# Tuning a minibinder against a GNAT family N-acetyltransferase

The starting design was a 63-residue minibinder, and its target was a GNAT family N-acetyltransferase. Nothing was tested at the bench: all structures and effects on binding were computed.

Target: MNFSSFPKIKTERLLLRKIEESDAPVILYLRSDETINQFIERPENRKTKTLEQALQFITDINQDFENNKSVTWGIVYNNQPELIGTICFWNFSDNHTIAEVGYGLSPEFQNKGIMTEVLQRIIDFGFNELKLAKIEAFTHTKNENSRKLLEKCGLQFIQDRKDDDNDSNVIYEILN

Starting design: MEEFTELDLRTLKIYISFLARILERAGNGKKLFAIMGNEEFLEEFLEDALKQFKKFIEYLKSQ

A model of the two together, with the target as the first chain:
């Protein structure tokens, strides 16, 4: 990855932008809410339970971007300032040809086709701009909404591969 | 006696800025997006903001 500035991305109705400190209240919400996070297990040192921890998370993802370790976008409606979700590429392979995608969306904005629109655009960006050969996604086997989203966007379930870090997860992929 | 750190100042500024955005949007009849549909989160967030304001008040009294 070699960017002169943060890679903003537009879809029909959305802007994917850099996450800023002013987003910390929404970041705290997205990362602390029990319903939003019911299928995500985080070690204690990566939990976000306070505004201070949300600020630290924002610092960390911006540092990771500068170090070519990840790209994390905030999702907003065009011409609206408030964050409604996040999407990222992270866990790049050593030669930067494989990345993992992660995403989250506030419940108030679910079931409106928003994450389908975003994920399709991010896959195109990953293949065409980042020159990725493969995009992977890990999700809880019981997270039916996430699994349906991944399948709708063309990712395929990898039956014979398991997540060594969490045996409740399944793995999806899409090849360039 | 706890001091008011640089981190405390950053968080207080965010609480103030977020509250100002809430008031501005409500005054214009606009819907707050991600957190308006979660009254419990908003209430807890505002209680934490109040605690930070109280911490600031105690710091000022100690000057």

The binder rested on the target through two helices and their connecting loop. On its first helix, Arg10 formed a salt bridge with target Glu21, while Leu7, Thr11, Ile14, Tyr15 and Phe18 lay along target Pro25, Leu51, Glu52 and Leu55. In the loop, Phe33 met target Glu82 and Phe109, and Ile35 and Asn38 met target Tyr29. From the second helix, Phe41 and Phe45 covered target Pro25, Leu28 and Tyr29.

## Round 1

Asparagine in place of Leu7 and leucine in place of Phe18 were expected to reduce affinity sharply. These first-helix residues had touched target Glu52 and Pro25, respectively. The variant could not be placed reliably, perhaps because leucine offers proline no flat aromatic face.

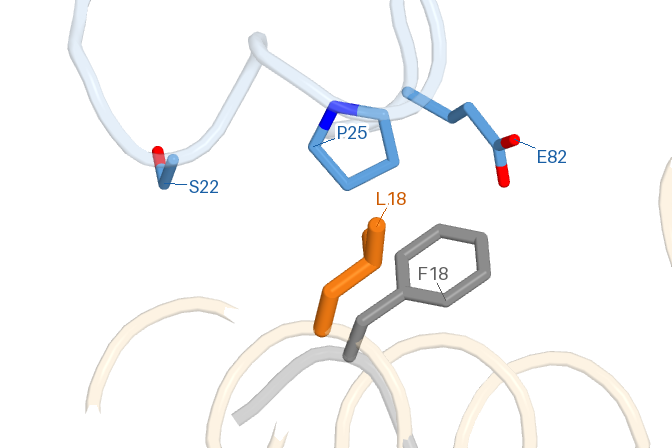
Leucine in place of Phe18, overlaid on the earlier pose near target Ser22, Pro25 and Glu82, with the old side chain gray, the new one orange and target residues blue. Here and below, any dashes link polar atoms that lie close in one sampled model; a bond that most other predictions lack is treated as absent in the text.

## Round 2

With aspartate in place of Asn38 and arginine in place of Phe41, the design was much less likely to bind, by the model. No dependable pose emerged. Asn38 had hydrogen-bonded to target Asp33, which aspartate could repel, and arginine probably suited Phe41's nonpolar spot on target Leu28 and Tyr29 poorly.

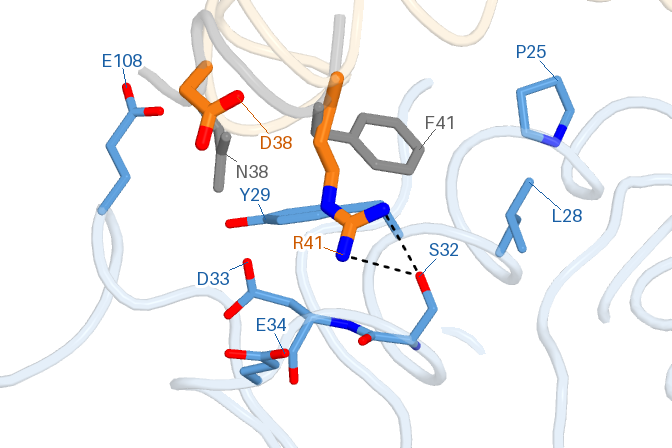
Aspartate in place of Asn38 and arginine in place of Phe41, near target Leu28, Tyr29 and Asp33.

## Round 3

Isoleucine in place of Arg10 and histidine in place of Tyr15 were expected to hurt binding. Ile10 touched target Leu55 but gave up the salt bridge to target Glu21, a plausible cost. His15 kept the contact with target Leu51, which binder Phe45 now also reached.

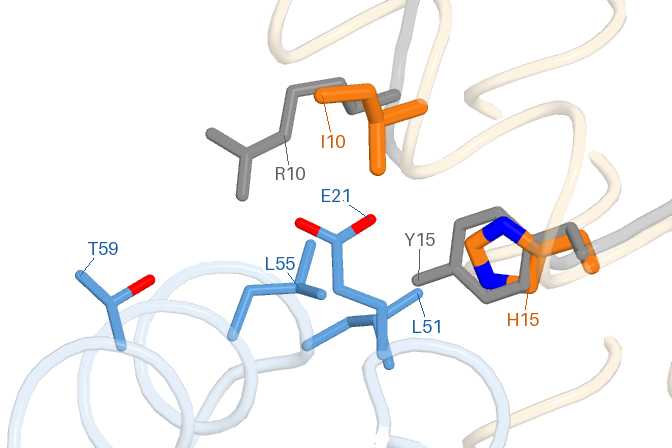
Isoleucine in place of Arg10 and histidine in place of Tyr15, near target Glu21, Leu51 and Leu55.

## Round 4

Leucine in place of Ala34, with tryptophan in place of Phe45, gave what was expected to be a far weaker binder. Its position was uncertain. Ala34 in the loop had only grazed the target, whereas Phe45 had sat against target Pro25 and Leu28, where tryptophan may be too bulky.

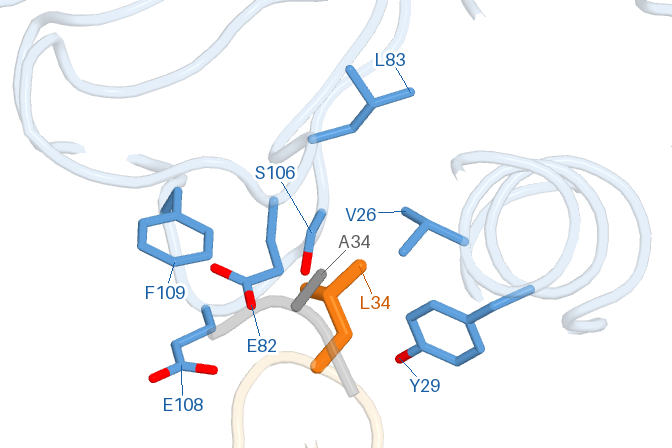
Leucine in place of Ala34, near target Tyr29, Ser106, Glu108 and Phe109.

## Round 5

Serine in place of Ala34 and proline in place of Gly37 left predicted affinity about the same. Pro37 settled against target Tyr29 and Glu108, and binder Met36 reached target Pro25. Ser34 made no lasting contact, binder Phe33 left target Glu82, and binder Ile35 left Tyr29, so gains and losses may have cancelled.

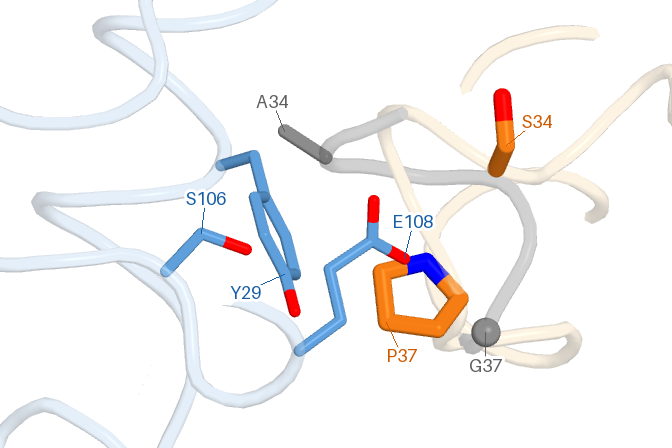
Serine in place of Ala34 and proline in place of Gly37, near target Tyr29, Ser106 and Glu108, with the old binder overlaid on the new pose.

## Round 6

Leucine in place of Phe18 and tryptophan in place of Phe45 were expected to hurt binding badly. Both phenylalanines had touched target Pro25, one from each helix. The model found no convincing arrangement without them, suggesting that the fit around this proline mattered.

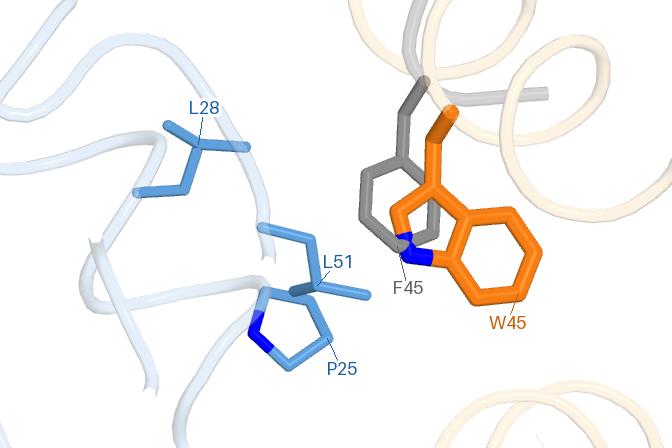
Tryptophan in place of Phe45, near target Pro25, Leu28 and Leu51.

## Round 7

With methionine in place of Arg21 and leucine in place of Ile35, the design was about as likely to bind, by the model. Met21 lost arginine's faint contacts with target Ser22 and Glu82. Leu35 traded target Tyr29 for Glu82, and binder Arg25 gained a salt bridge to that glutamate, possibly compensating.

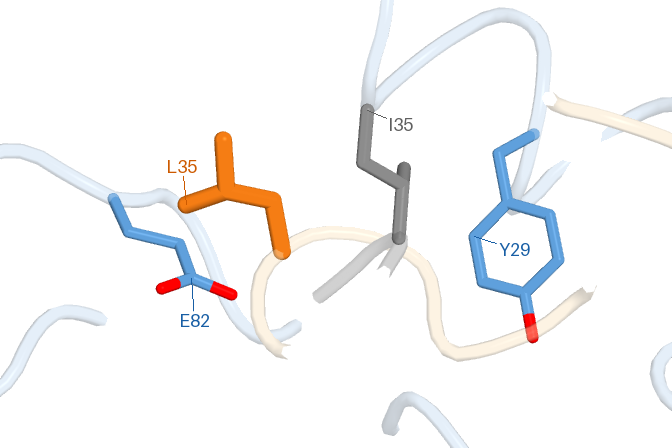
Leucine in place of Ile35, near target Tyr29 and Glu82.

## Round 8

Tyrosine in place of Arg10, with leucine in place of Phe18, was expected to reduce affinity greatly. The variant had no trustworthy pose. Tyrosine could not supply the charge that had paired with target Glu21, though Leu18, present in two earlier large drops, was also suspect.

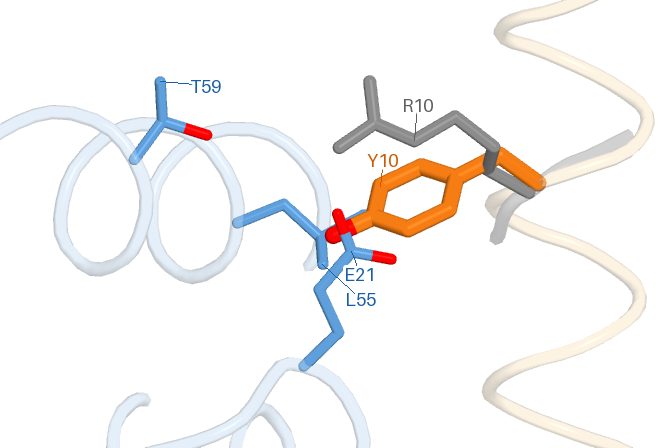
Tyrosine in place of Arg10, overlaid on the earlier pose near target Glu21, Leu55 and Thr59.

## Round 9

Phenylalanine in place of Leu7 and valine in place of Thr11 were expected neither to help nor to hurt. Both retained contact with target Glu52. The larger Phe7 added target Leu55, Val11 lost target Leu51, and binder Ile14 reached target Glu21, apparently an even exchange.

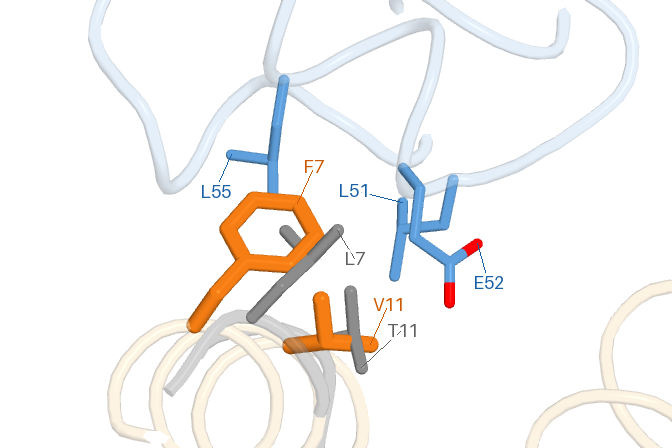
Phenylalanine in place of Leu7 and valine in place of Thr11, near target Leu51, Glu52 and Leu55.

## Round 10

Predicted affinity hardly moved with aspartate in place of Ile35 and glycine in place of Asn38. Asp35 hydrogen-bonded to target Tyr29 instead of packing against it. Gly38 only brushed that ring and lost the bond to target Asp33, while binder Phe33 left target Glu82. The loop seemed tolerant of such changes.

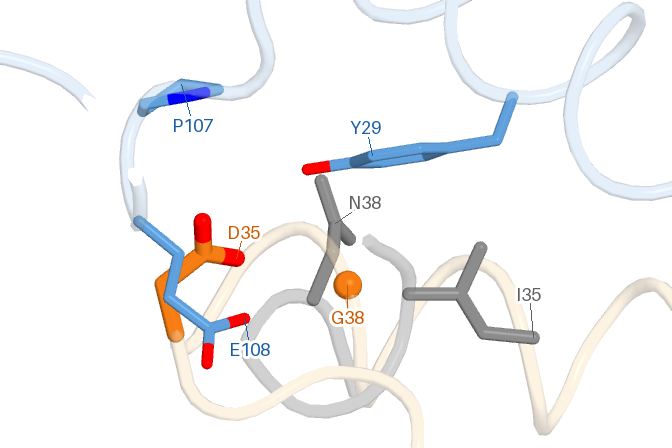
Aspartate in place of Ile35 and glycine in place of Asn38, near target Tyr29, Pro107 and Glu108, with the old binder overlaid on the new pose.

## Round 11

Aspartate in place of Ala34 and tryptophan in place of Phe45 made binding far less likely, by the model. The pose was unresolved. Aspartate added negative charge where alanine had skimmed target Glu108, but Trp45 had now accompanied large drops with three different partners, making it the likelier cause.

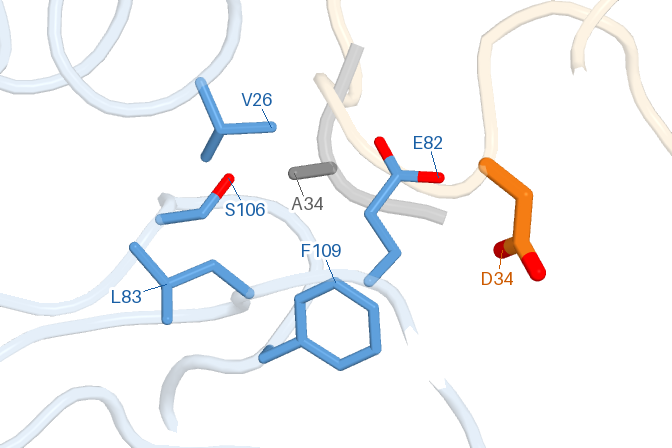
Aspartate in place of Ala34, overlaid on the earlier pose near target Glu82, Ser106 and Phe109.

## Round 12

Arginine in place of Tyr15 and serine in place of Leu32 were expected to enhance affinity. Arg15 kept the contact with target Leu51 and added a salt bridge to target Glu52, a natural use of its long stem and charged tip. Ser32 met target Phe109, where leucine had made no lasting contact, although binder Phe45 lost target Leu28. Both mutations were carried forward into the current lead.

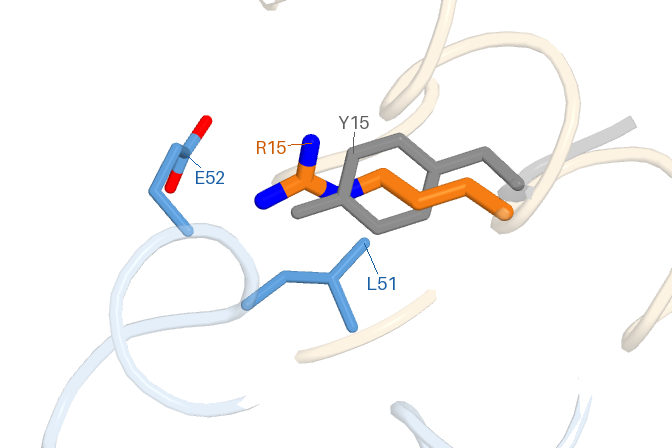
Arginine in place of Tyr15, near target Leu51 and Glu52.

## Round 13

Glutamine in place of Ser32 and arginine in place of Ala34 were expected to bind about as well as the current lead. Gln32 lost target Phe109, and Arg34 swapped a backbone hydrogen bond to target Ser106 for packing against target Glu108. Binder Met36 gained target Val26, while Phe33 and Asn38 each lost a contact. The loop apparently rearranged without benefit.

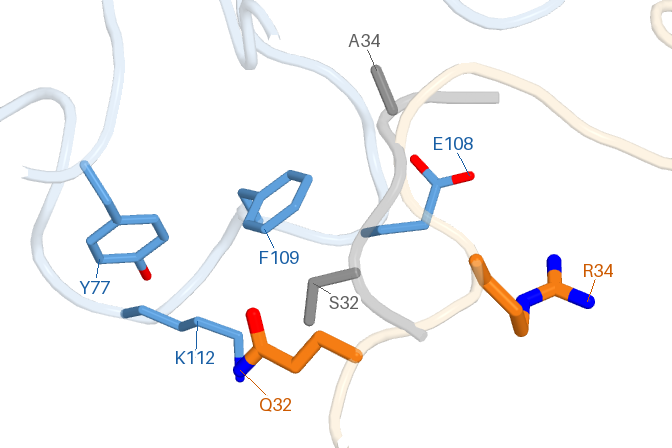
Glutamine in place of Ser32 and arginine in place of Ala34, near target Glu108 and Phe109, with the old binder overlaid on the new pose.

## Round 14

A far weaker binder was expected from asparagine in place of Arg21 and aspartate in place of Phe45. Neither new residue held a contact. In the current lead, Arg21 had bonded to the backbone of target Ser22 and paired with target Glu82, while Phe45 had covered target Pro25. A short, charged aspartate was probably a poor substitute for that ring.

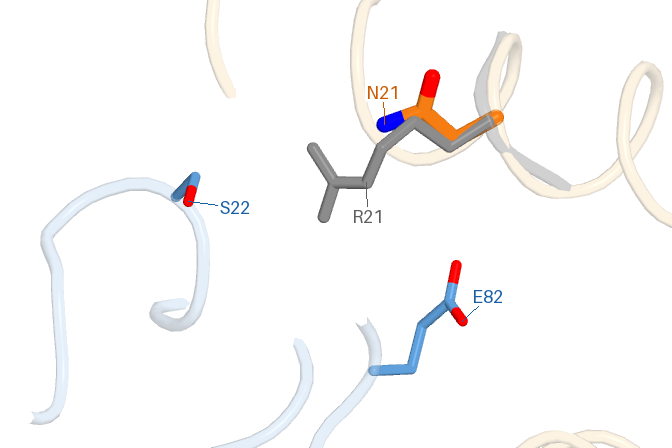
Asparagine in place of Arg21, near target Ser22 and Glu82.

## Round 15

Alanine in place of Thr11 and valine in place of Met36 were expected to help binding. Ala11 largely withdrew from target Leu51 and Glu52, while Val36 gave the loop a new nonpolar contact with target Tyr29. Binder Arg10 packed against target Glu21, and target Glu82 gained binder Ile35 and a salt bridge from Arg25. Binder Leu7, Arg25 and Phe33 lost contacts with target Glu52, Gln80 and Glu82, respectively. The smaller side chains may have let the binder settle better, and both joined the current lead.

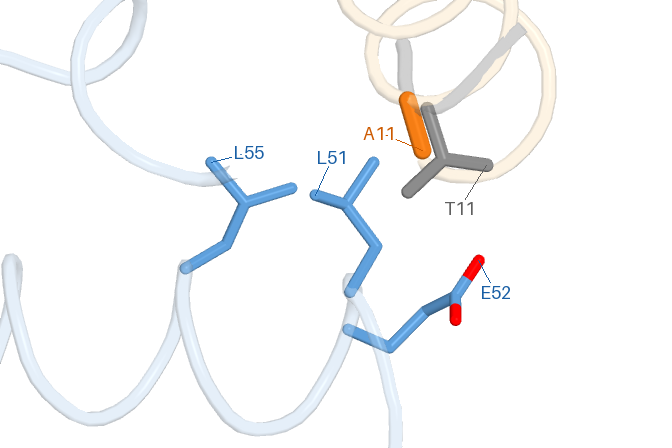
Alanine in place of Thr11, near target Leu51, Glu52 and Leu55.

## Round 16

Serine in place of Ala34 and methionine in place of Phe45 were expected to reduce affinity steeply. Ser34 stayed marginal and Met45 still touched target Pro25, but several contacts elsewhere disappeared, including binder Gly37's backbone hydrogen bond to target Glu108. Since Ser34 had been tolerated in round 5, losing the rigid ring seemed the likelier explanation.

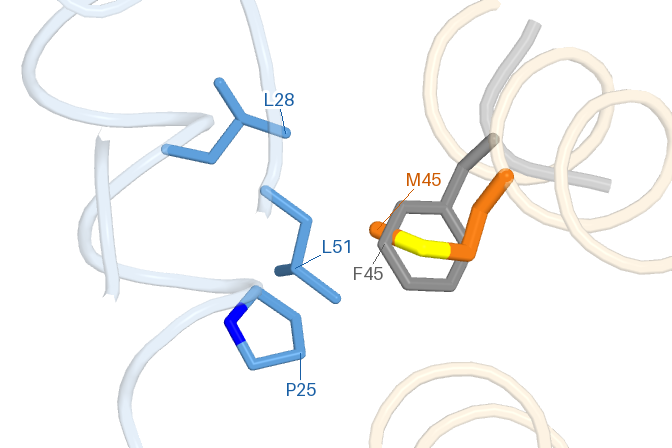
Methionine in place of Phe45, near target Pro25, Leu28 and Leu51.

## Round 17

With tyrosine in place of both Arg15 and Arg25, the design was less likely to bind, by the model. Tyr15 kept target Leu51, and Tyr25 barely reached target Glu82. The salt bridges to target Glu52 and Glu82 both vanished, suggesting that positive charge was useful along this helix, though neither mutation was tested alone.

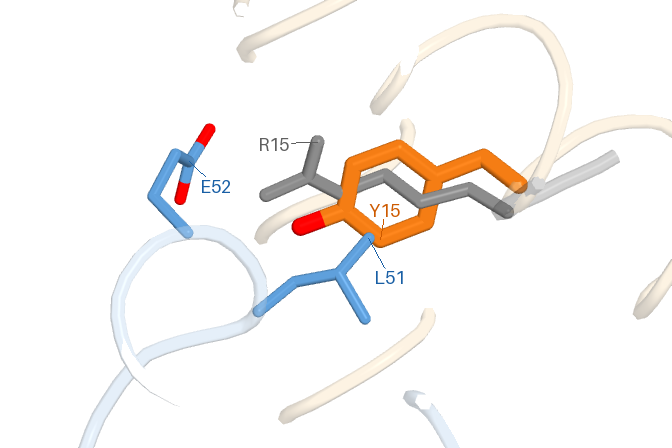
Tyrosine in place of Arg15, near target Leu51 and Glu52.

## Round 18

Alanine in place of Lys30 and tyrosine in place of Phe41 were expected to hurt binding severely. The model could not settle on a pose. Lys30 in the loop had made no lasting target contact, so suspicion fell on Tyr41, whose polar hydroxyl may not have fitted against target Leu28 and Tyr29.

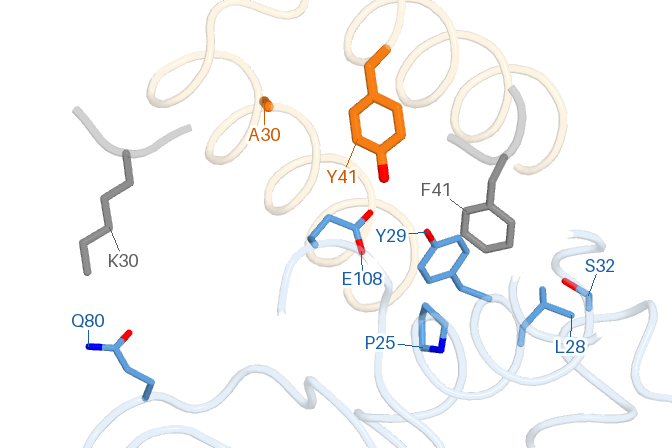
Alanine in place of Lys30 and tyrosine in place of Phe41, overlaid on the earlier pose near target Pro25, Leu28 and Tyr29.

## Round 19

Isoleucine in place of Ala11 and leucine in place of Phe45 yielded what was expected to be a much weaker binder. Ile11 pressed against target Leu51, Glu52 and Leu55, but Leu45 scarcely reached target Pro25, and binder Arg15 lost its salt bridge to Glu52. Crowding at position 11, the missing ring or both could have been responsible.

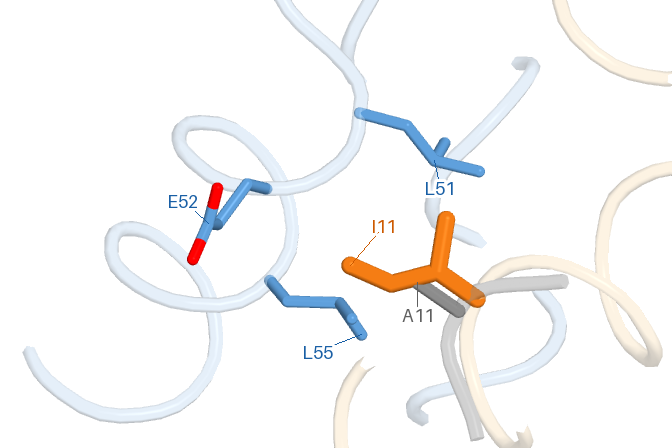
Isoleucine in place of Ala11, near target Leu51, Glu52 and Leu55.

## What the target wants from a binder

The best design came from round 15 and carried Ala11, Arg15, Ser32 and Val36. It had a confidently modelled interface and was expected to be a far stronger binder than the start.

Final design: MEEFTELDLRALKIRISFLARILERAGNGKKSFAIVGNEEFLEEFLEDALKQFKKFIEYLKSQ

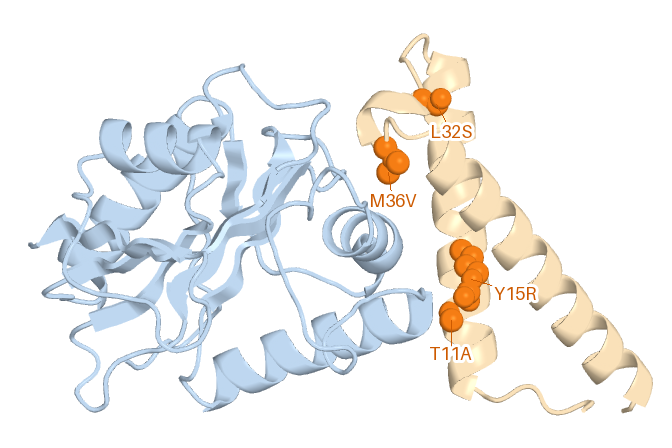
The final complex, with the target pale blue, the binder pale orange and side chains that differ from the start as orange spheres.

The predictions favored a nonpolar core, with binder Ile14, Phe18 and Phe45 around target Pro25, and Phe41 on target Leu28 and Tyr29. Every variant that replaced one of these three phenylalanines suffered a large predicted loss, although each carried a second mutation.

Around that core, they favored arginines at binder positions 10, 15 and 25, paired with target Glu21, Glu52 and Glu82, while Arg21 bonded to the backbone of target Ser22. Small Ala11 and nonpolar Val36, the latter against target Tyr29, were favored as a pair. The loop was more forgiving, especially at positions 35 and 37.

The changes to avoid, by the model, were giving up those salt bridges and replacing the core phenylalanines, even with close relatives such as tyrosine or tryptophan.